# Substitutions in a nanobody against the thioredoxin-like protein YdfQ

The target was the thioredoxin-like protein YdfQ from Bacillaceae.

Target sequence: MREFKQLTSIAMVKNFVQSHSLTFLFISRPDCSVCHGLFPQVQALMSHYPEIKPGHINADQVPETAGEFSVFTVPVLLLFVEGKEYLREARIVHLQLLDEKVGRIYKNVAG

Starting nanobody, numbered sequentially: EVQLVESGGGLVQPGRSLTLSCAASGFTFSGYIMGWYRQAPGKQRELVAAIVKDRTHYADSVKGRFTISRDNAKNSIYLQMNSLRPEDTALYYCARIKGLDAPLDHNVWGQGTQVTVSS

In silico complex, binder last:
Amino acid sequence: MREFKQLTSIAMVKNFVQSHSLTFLFISRPDCSVCHGLFPQVQALMSHYPEIKPGHINADQVPETAGEFSVFTVPVLLLFVEGKEYLREARIVHLQLLDEKVGRIYKNVAG
Amino acid sequence: EVQLVESGGGLVQPGRSLTLSCAASGFTFSGYIMGWYRQAPGKQRELVAAIVKDRTHYADSVKGRFTISRDNAKNSIYLQMNSLRPEDTALYYCARIKGLDAPLDHNVWGQGTQVTVSS
């Protein structure tokens, strides 16, 4: 399972996305039961993509996340290439489809 | 202290337009979901429109008639209400929204501005 960097301020979040060629963000809240069930499955999925730098945001701790990434609800999963958003999945996440989408982007970038 | 102050409510005839304003203070305005809810007598408070950064969300009942907008320089949001109907009559609340999927008591609320659509 991949360890996700805990991003605890909006400054940390912005720096994380801008400092790496491939970054993945898992955005959640503590009261989100869907998020709790999904996170370990996403951690397992990220093990297939060692060049992706994964991070986790607690949107209650970092409320500016909503404005930074246009987030209305959780969970939200984002993949950035060179600081630009290339993938967004929200609410009901189909892991097989997510893996296919991430895999296509990863192959083209890390390749 | 977080404050939200609504204005622009009033009595209008059906088919007319009205613009609501909400001035916000006490927080970094651009980082939050902002929106409008309404509550008619005897009904639950319901979402009308929300905005975060460049994305908007509207209730089906107002889509195409109402437009939410934001001016970060003035720390304000607006609701342009066109083609008003009697069923739009309600107390309209500005809100700083925790998340559209979060309980309503997690929001910060203004005091409301009354909109009445009547002949």

Nothing here was measured at the bench: both the structures and the effects on binding are computed predictions.

1. The binder bearing Gly99 to Ala, in CDR3, was predicted to stick to the target less well than the starting design, which remained the running best. Gly99 had only grazed target Arg29 and Phe72, and the variant could not be placed reliably. The loop may need glycine's small size or backbone freedom here.

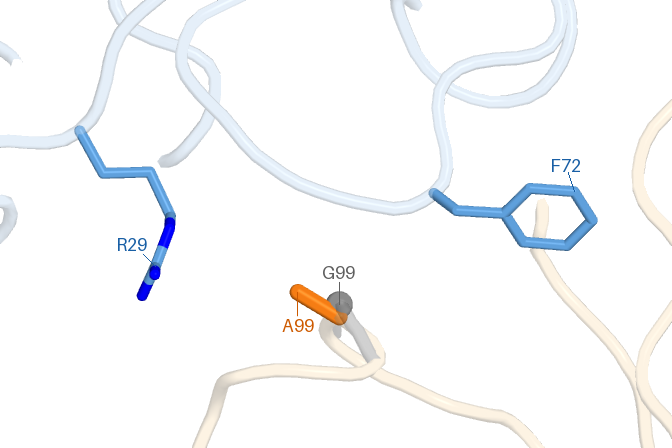
Gly99 to Ala, with the old side chain in gray, the new one in orange, and target Arg29 and Phe72 in blue. Dashes in these pictures mark polar contacts in a single prediction; a bond that most other predictions lack is treated as absent in the text.

2. When Ser30 to Glu was put into CDR1, predicted affinity held, and the substitution was not kept. Both side chains merely brushed target Gly67, so the new carboxylate apparently found nothing to engage.

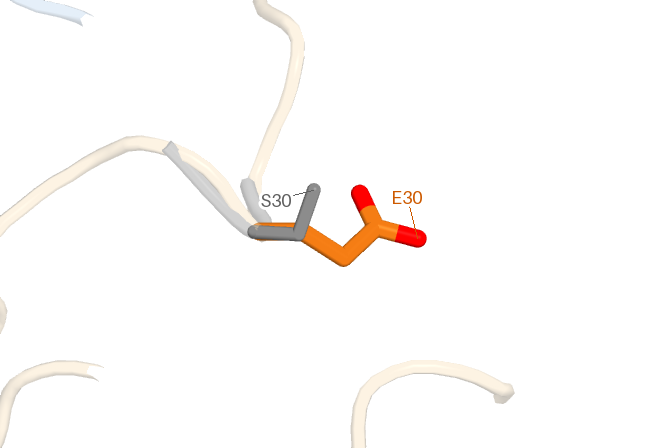
Ser30 to Glu, with no target residue near enough to be drawn.

3. The modelled complex with the Asp101 to Ile variant was far less tight than with the running best. In CDR3, Asp101 had formed a salt bridge with target Arg29, rested against Thr73 and hydrogen-bonded to the Val74 backbone. Isoleucine can make neither polar interaction, which probably explains why no dependable binding mode emerged.

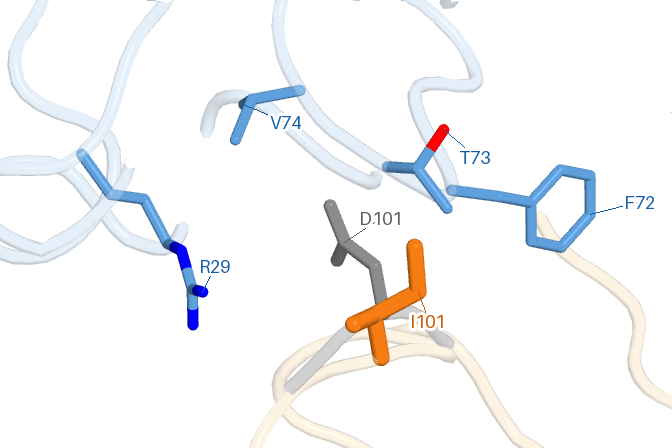
Asp101 to Ile, with target Arg29, Phe72, Thr73 and Val74.

4. In silico, the Gly31 to Tyr variant's affinity improved, and it became the running best. This CDR1 position kept its main-chain hydrogen bond with target Gly67, while the new ring lay against target Glu64 and the tyrosine hydrogen-bonded to Lys14. Those additions seemingly outweighed a lost contact between binder Tyr32 and target Pro63.

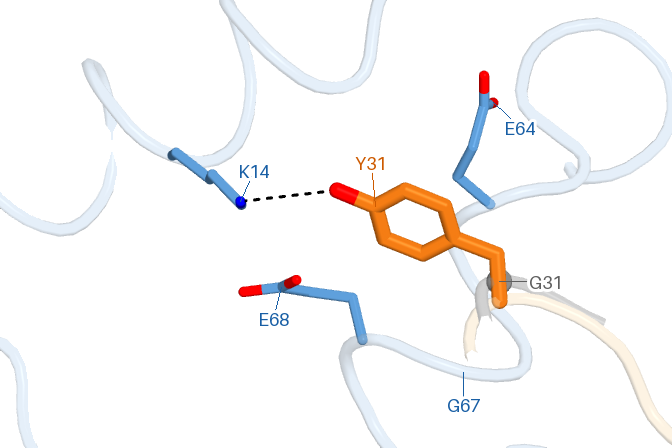
Gly31 to Tyr, with target Lys14, Glu64, Gly67 and Glu68.

5. Per the model, Arg55 to Glu with Leu100 to Val probably lowered affinity greatly. Arg55, in CDR2, had sat near target Arg88, so reversing its charge might look attractive. Yet glutamate kept only the contact with target Phe72, giving up both packing and a backbone hydrogen bond at Ser70. Val100, in CDR3, retained leucine's contacts with Phe72, but binder Asp101 lost its bond to target Val74. Neither substitution could be blamed alone.

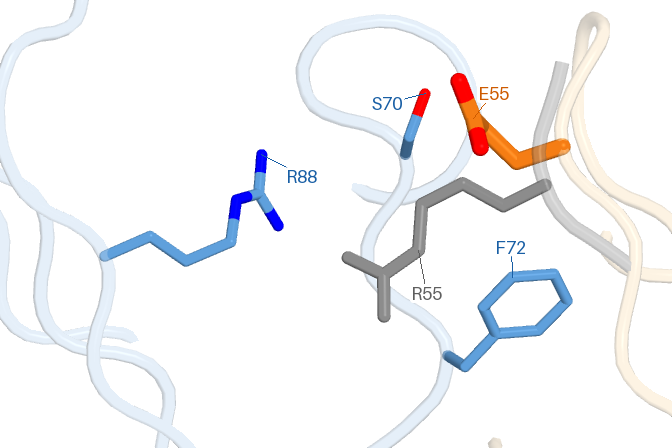
Arg55 to Glu, with target Ser70, Phe72 and Arg88.

6. The binder bearing Ser30 to Arg was predicted to stick better than the running best, and Arg30 was carried forward with Tyr31. The arginine traded a glancing contact with target Gly67 for a place near the like-charged Lys14, hardly an obvious benefit. The gain may have been indirect, since binder Tyr31 now reached target Ile10 and binder Lys53 settled against target Ser70.

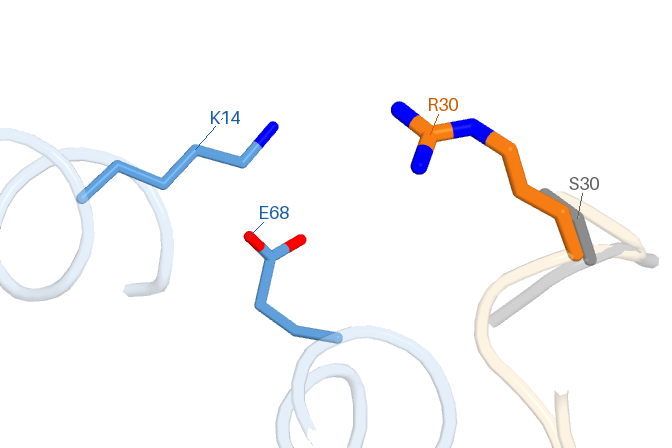
Ser30 to Arg, with target Lys14 and Glu68.

7. With Tyr32 to Phe in CDR1, computed affinity held steady, and tyrosine stayed. Tyr32 had skimmed target Pro63 and Gly67, whereas phenylalanine sat more fully on Pro63. The hydroxyl therefore seemed dispensable.

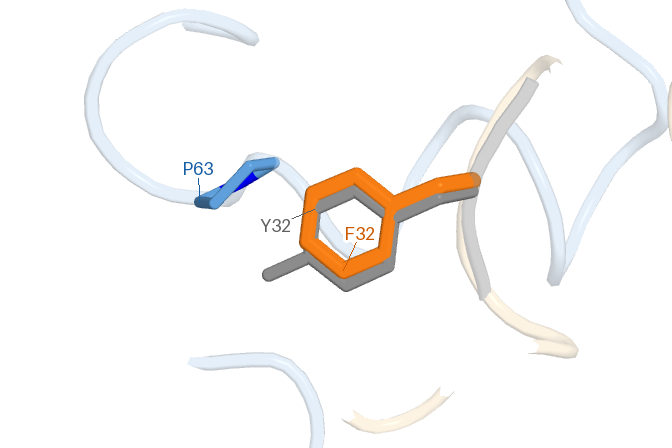
Tyr32 to Phe, with target Pro63.

8. The Leu100 to Phe variant was predicted to form a weaker complex than the running best. Like leucine, it made side-chain contact and a main-chain hydrogen bond with target Phe72. Binder Asp101 gained a hydrogen bond to target Thr73, but like charges drew together: binder Lys98 with target Arg29, and Asp101 with target Asp31. Binder Tyr31 also lost its bond to target Lys14. The larger ring may have shifted the fit.

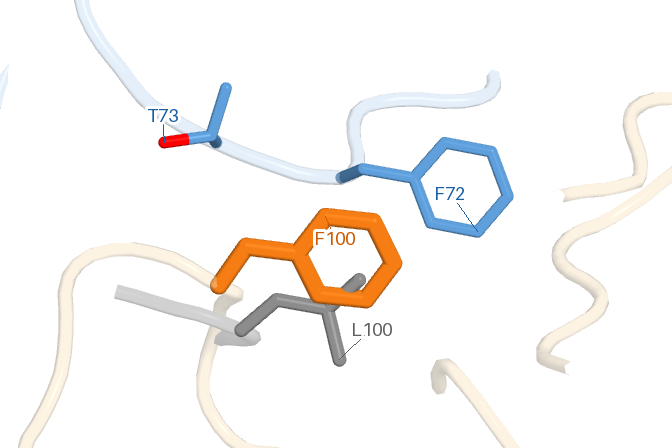
Leu100 to Phe, with target Phe72 and Thr73.

9. In silico, the variant combining His57 to Lys and Lys98 to Arg was on par with the running best, and neither was kept. Position 57, in CDR2, still leaned on target Phe72, now close to the like-charged Arg91. In CDR3, Arg98 preserved the salt bridge to target Asp60 and added a backbone hydrogen bond to Arg29, while also nearing that residue's positive charge. Gains and costs may have cancelled.

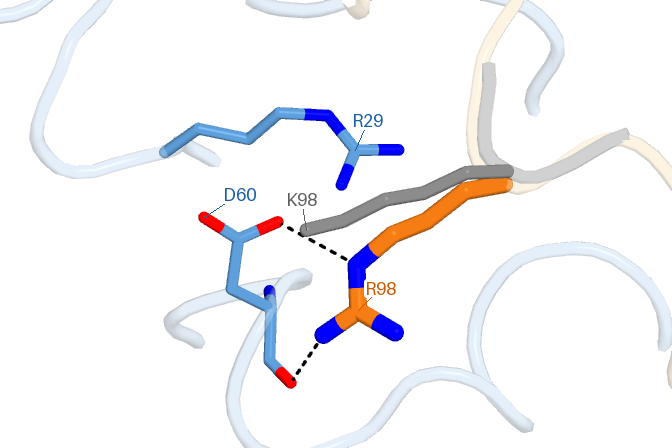
Lys98 to Arg, with target Arg29 and Asp60.

10. According to the model, Ile33 to Leu probably lowered affinity. Ile33, in CDR1, had spanned target Ala66 and Phe72, but leucine reached only Phe72. Binder Lys53 and Asp54 also lost contacts with target Ser70, although binder Arg55 gained one with target Arg88. Since the two side chains are isomers, shape was the likely issue.

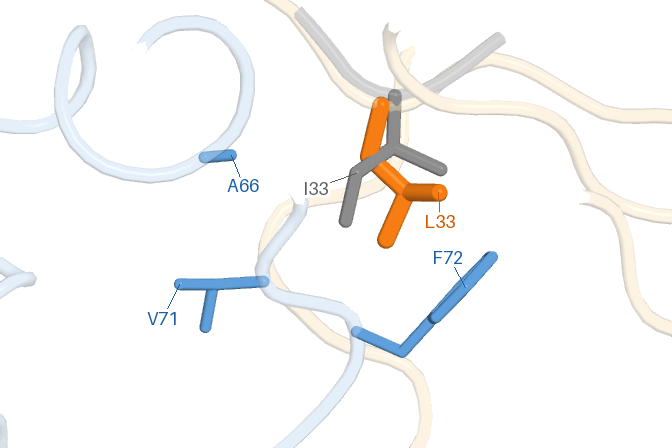
Ile33 to Leu, with target Ala66, Val71 and Phe72.

11. The binder bearing Ile33 to Gln and Val52 to Thr was predicted to stick far worse than the running best. Both original residues had covered target Ala66 and Phe72, with Val52 in CDR2 also meeting Ser70. The variant had no trustworthy placement. Polar groups plausibly suit this largely nonpolar patch poorly, though the two effects were not separated.

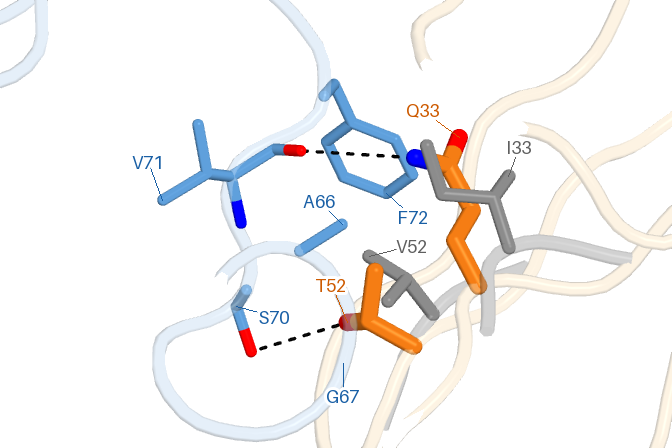
Val52 to Thr and Ile33 to Gln, with target Ala66, Gly67, Ser70, Val71 and Phe72.

12. When Leu100 to Thr was introduced, predicted affinity fell steeply. The main-chain hydrogen bond with target Phe72 survived, but the packing against that residue disappeared, as did the bond from binder Tyr31 to target Lys14. Threonine was probably too short and polar to cover the ring.

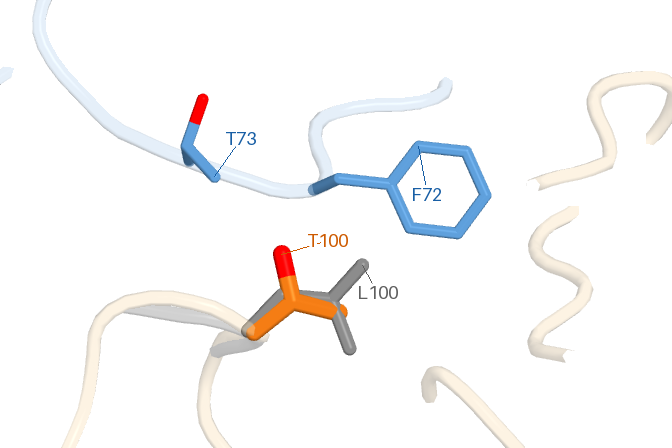
Leu100 to Thr, with target Phe72 and Thr73.

13. The modelled complex carrying Ala50 to Ser and Val52 to Ile, both in CDR2, was much looser than that of the running best. Ser50 scarcely reached target Phe72, which alanine had pressed against, while Ile52 added target Gly67 to valine's contacts. Binder Tyr31 and Arg55 gained some packing, but Tyr31 lost its bond to target Lys14, and binder Lys53 and Asp54 let go of target Ser70. Added polarity, added bulk or both could have been responsible.

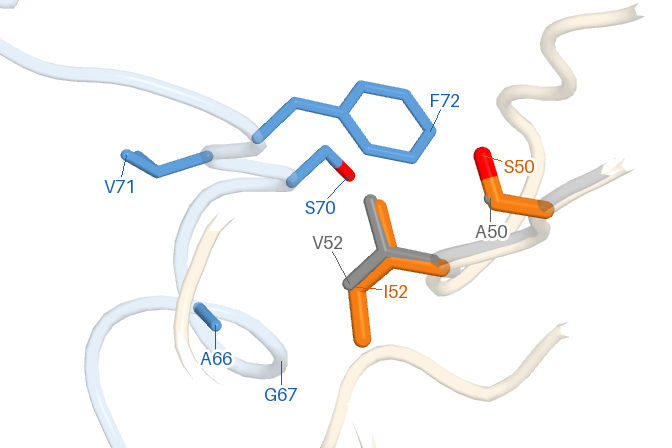
Val52 to Ile and Ala50 to Ser, with target Ala66, Gly67, Ser70, Val71 and Phe72.

14. The His57 to Tyr variant's computed affinity matched the running best, so histidine remained. Either ring lay against target Phe72, as lysine had, suggesting a tolerant position.

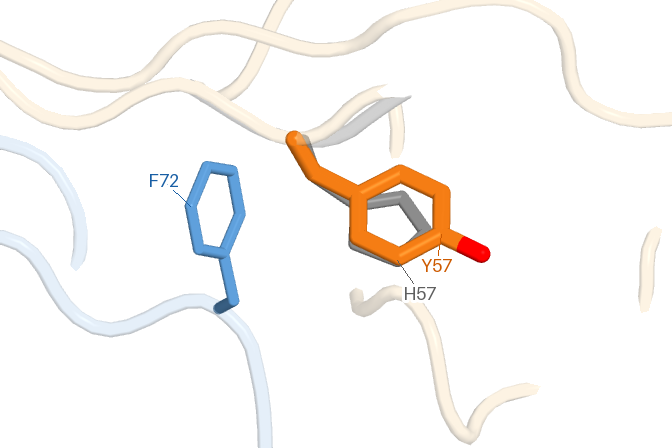
His57 to Tyr, with target Phe72.

15. Per the model, Leu100 to Trp probably cut affinity sharply. Tryptophan still touched target Phe72 but lost the main-chain hydrogen bond to it. The salt bridge from binder Asp101 to target Arg29 went too, and binder Arg30 and Tyr31 disengaged from target Lys14. The bulky indole likely pushed CDR3 out of position.

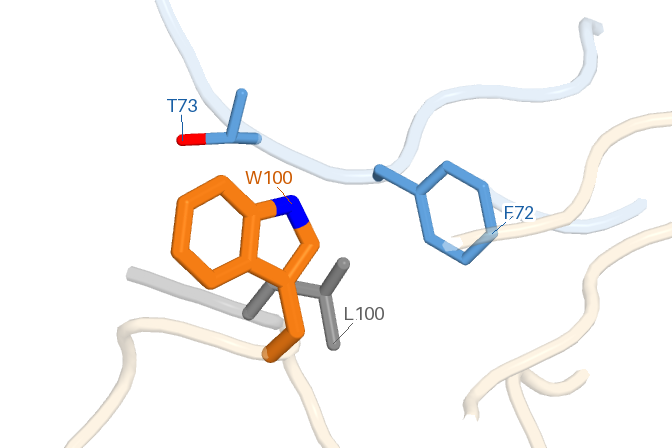
Leu100 to Trp, with target Phe72 and Thr73.

16. When Ile51 to Trp was put into CDR2, predicted affinity was essentially unchanged, and isoleucine was retained. Both residues made only marginal contact with target Phe72, so this side chain may point away from the interface. A new contact between binder Arg55 and target Arg88 brought no evident benefit.

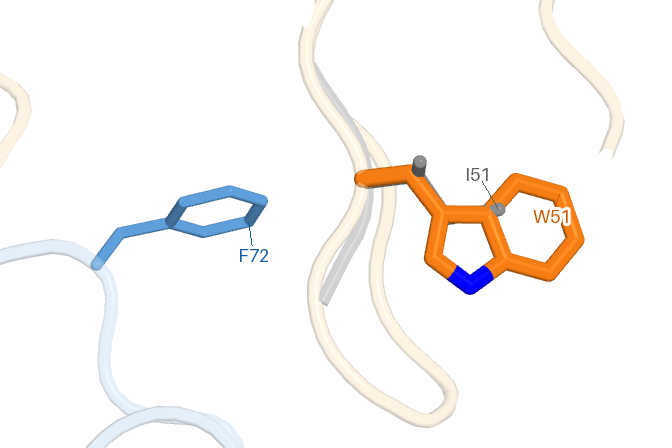
Ile51 to Trp, with target Phe72.

17. The Tyr32 to Leu variant was predicted to bind far less tightly than the running best. Leucine sat against target Pro63, which tyrosine had only skimmed, and binder Lys53 picked up target Gly67. However, binder Tyr31 lost its contacts with target Ile10 and Lys14, and binder Arg30 also left Lys14. The aromatic ring at 32 may serve mainly to brace CDR1.

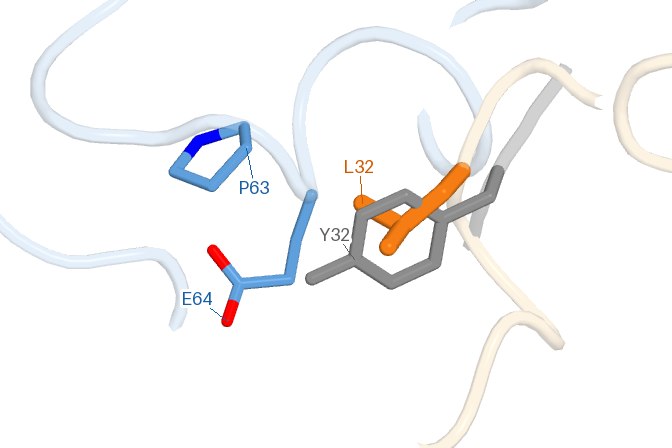
Tyr32 to Leu, with target Pro63 and Glu64.

18. In silico, the affinity of the variant with Tyr32 to Ala and Arg55 to Gly declined far below the running best. Ala32 made no lasting target contact, and binder Arg30, Tyr31 and Lys53 changed just as they had with Leu32. Gly55 kept only a trace of arginine's contact with target Ser70 and Phe72. Either truncation could have been costly.

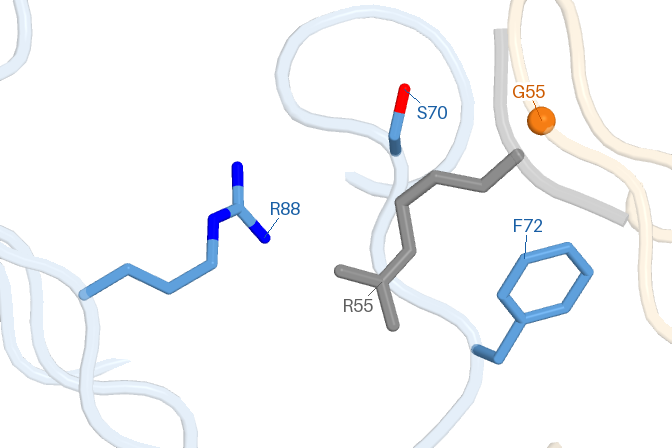
Arg55 to Gly, with target Ser70, Phe72 and Arg88.

19. Per the model, Lys53 to Thr with His106 to Gly probably boosted affinity, and both were kept. Lys53, in CDR2, had touched target Ser70 and hydrogen-bonded to the Glu68 backbone. Threonine instead nestled against target Gly67 and Ser70 and hydrogen-bonded to Ser70, while binder Asp54 lost its own bond to that serine. Position 106, in CDR3, had no persistent target contact before or after. The short hydroxyl side chain may fit this surface better, but an effect of glycine on the loop could not be excluded.

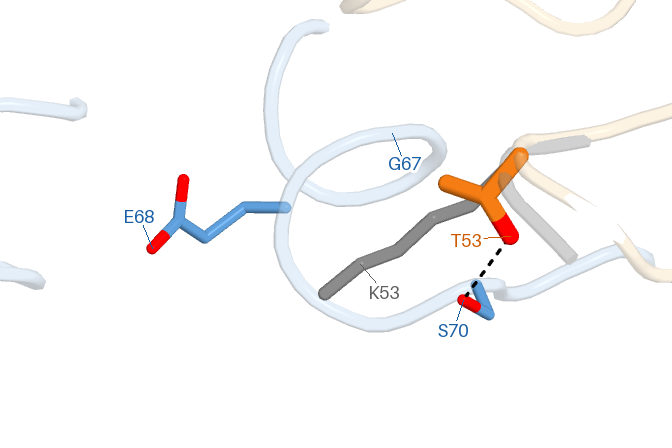
Lys53 to Thr, with target Gly67, Glu68 and Ser70.

The best design overall carried Ser30 to Arg, Gly31 to Tyr, Lys53 to Thr and His106 to Gly. It was predicted to bind far better than the start, with a confidently modelled interface.

Final sequence: EVQLVESGGGLVQPGRSLTLSCAASGFTFRYYIMGWYRQAPGKQRELVAAIVTDRTHYADSVKGRFTISRDNAKNSIYLQMNSLRPEDTALYYCARIKGLDAPLDGNVWGQGTQVTVSS

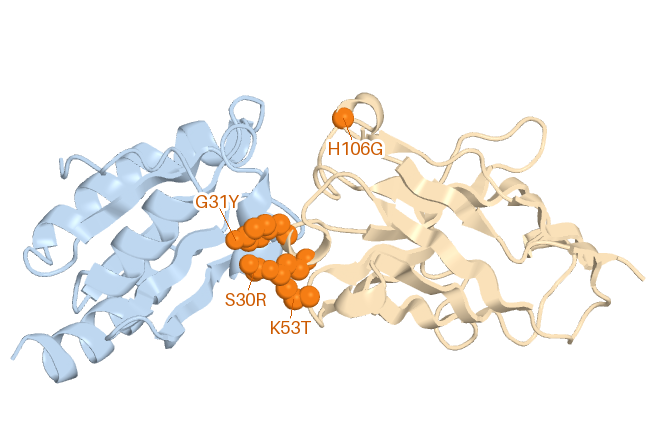
The whole final complex, with the target in pale blue, the binder in pale orange and the side chains that differ from the start as orange spheres.

The predictions favor a binder that surrounds target Phe72 and the nearby Ala66 with closely fitted nonpolar side chains: Ile33, Val52 and Leu100. Shape appeared to matter as much as hydrophobicity. Leucine could not stand in at 33, and phenylalanine, tryptophan and threonine all fared worse at 100. Beside this core, the models favor an acid at binder position 101 for target Arg29, a base at 98 for target Asp60, and glycine at 99.

In CDR1, they favor arginine at 30, an aromatic ring at 32, and tyrosine at 31 lying against the helical target residues Ile10 and Glu64. That tyrosine's hydrogen bond to target Lys14 vanished in several weaker variants, but it was not among the final design's contacts either, so it may not be essential. Near target Ser70, the preferred binder residues were Thr53 and Arg55, though both positions were varied only alongside another. Binder positions 51 and 57 tolerated the substitutions tried. The predictions argue against polar groups or extra bulk in the core around Phe72, and against assuming that an arginine near a like charge must be a liability.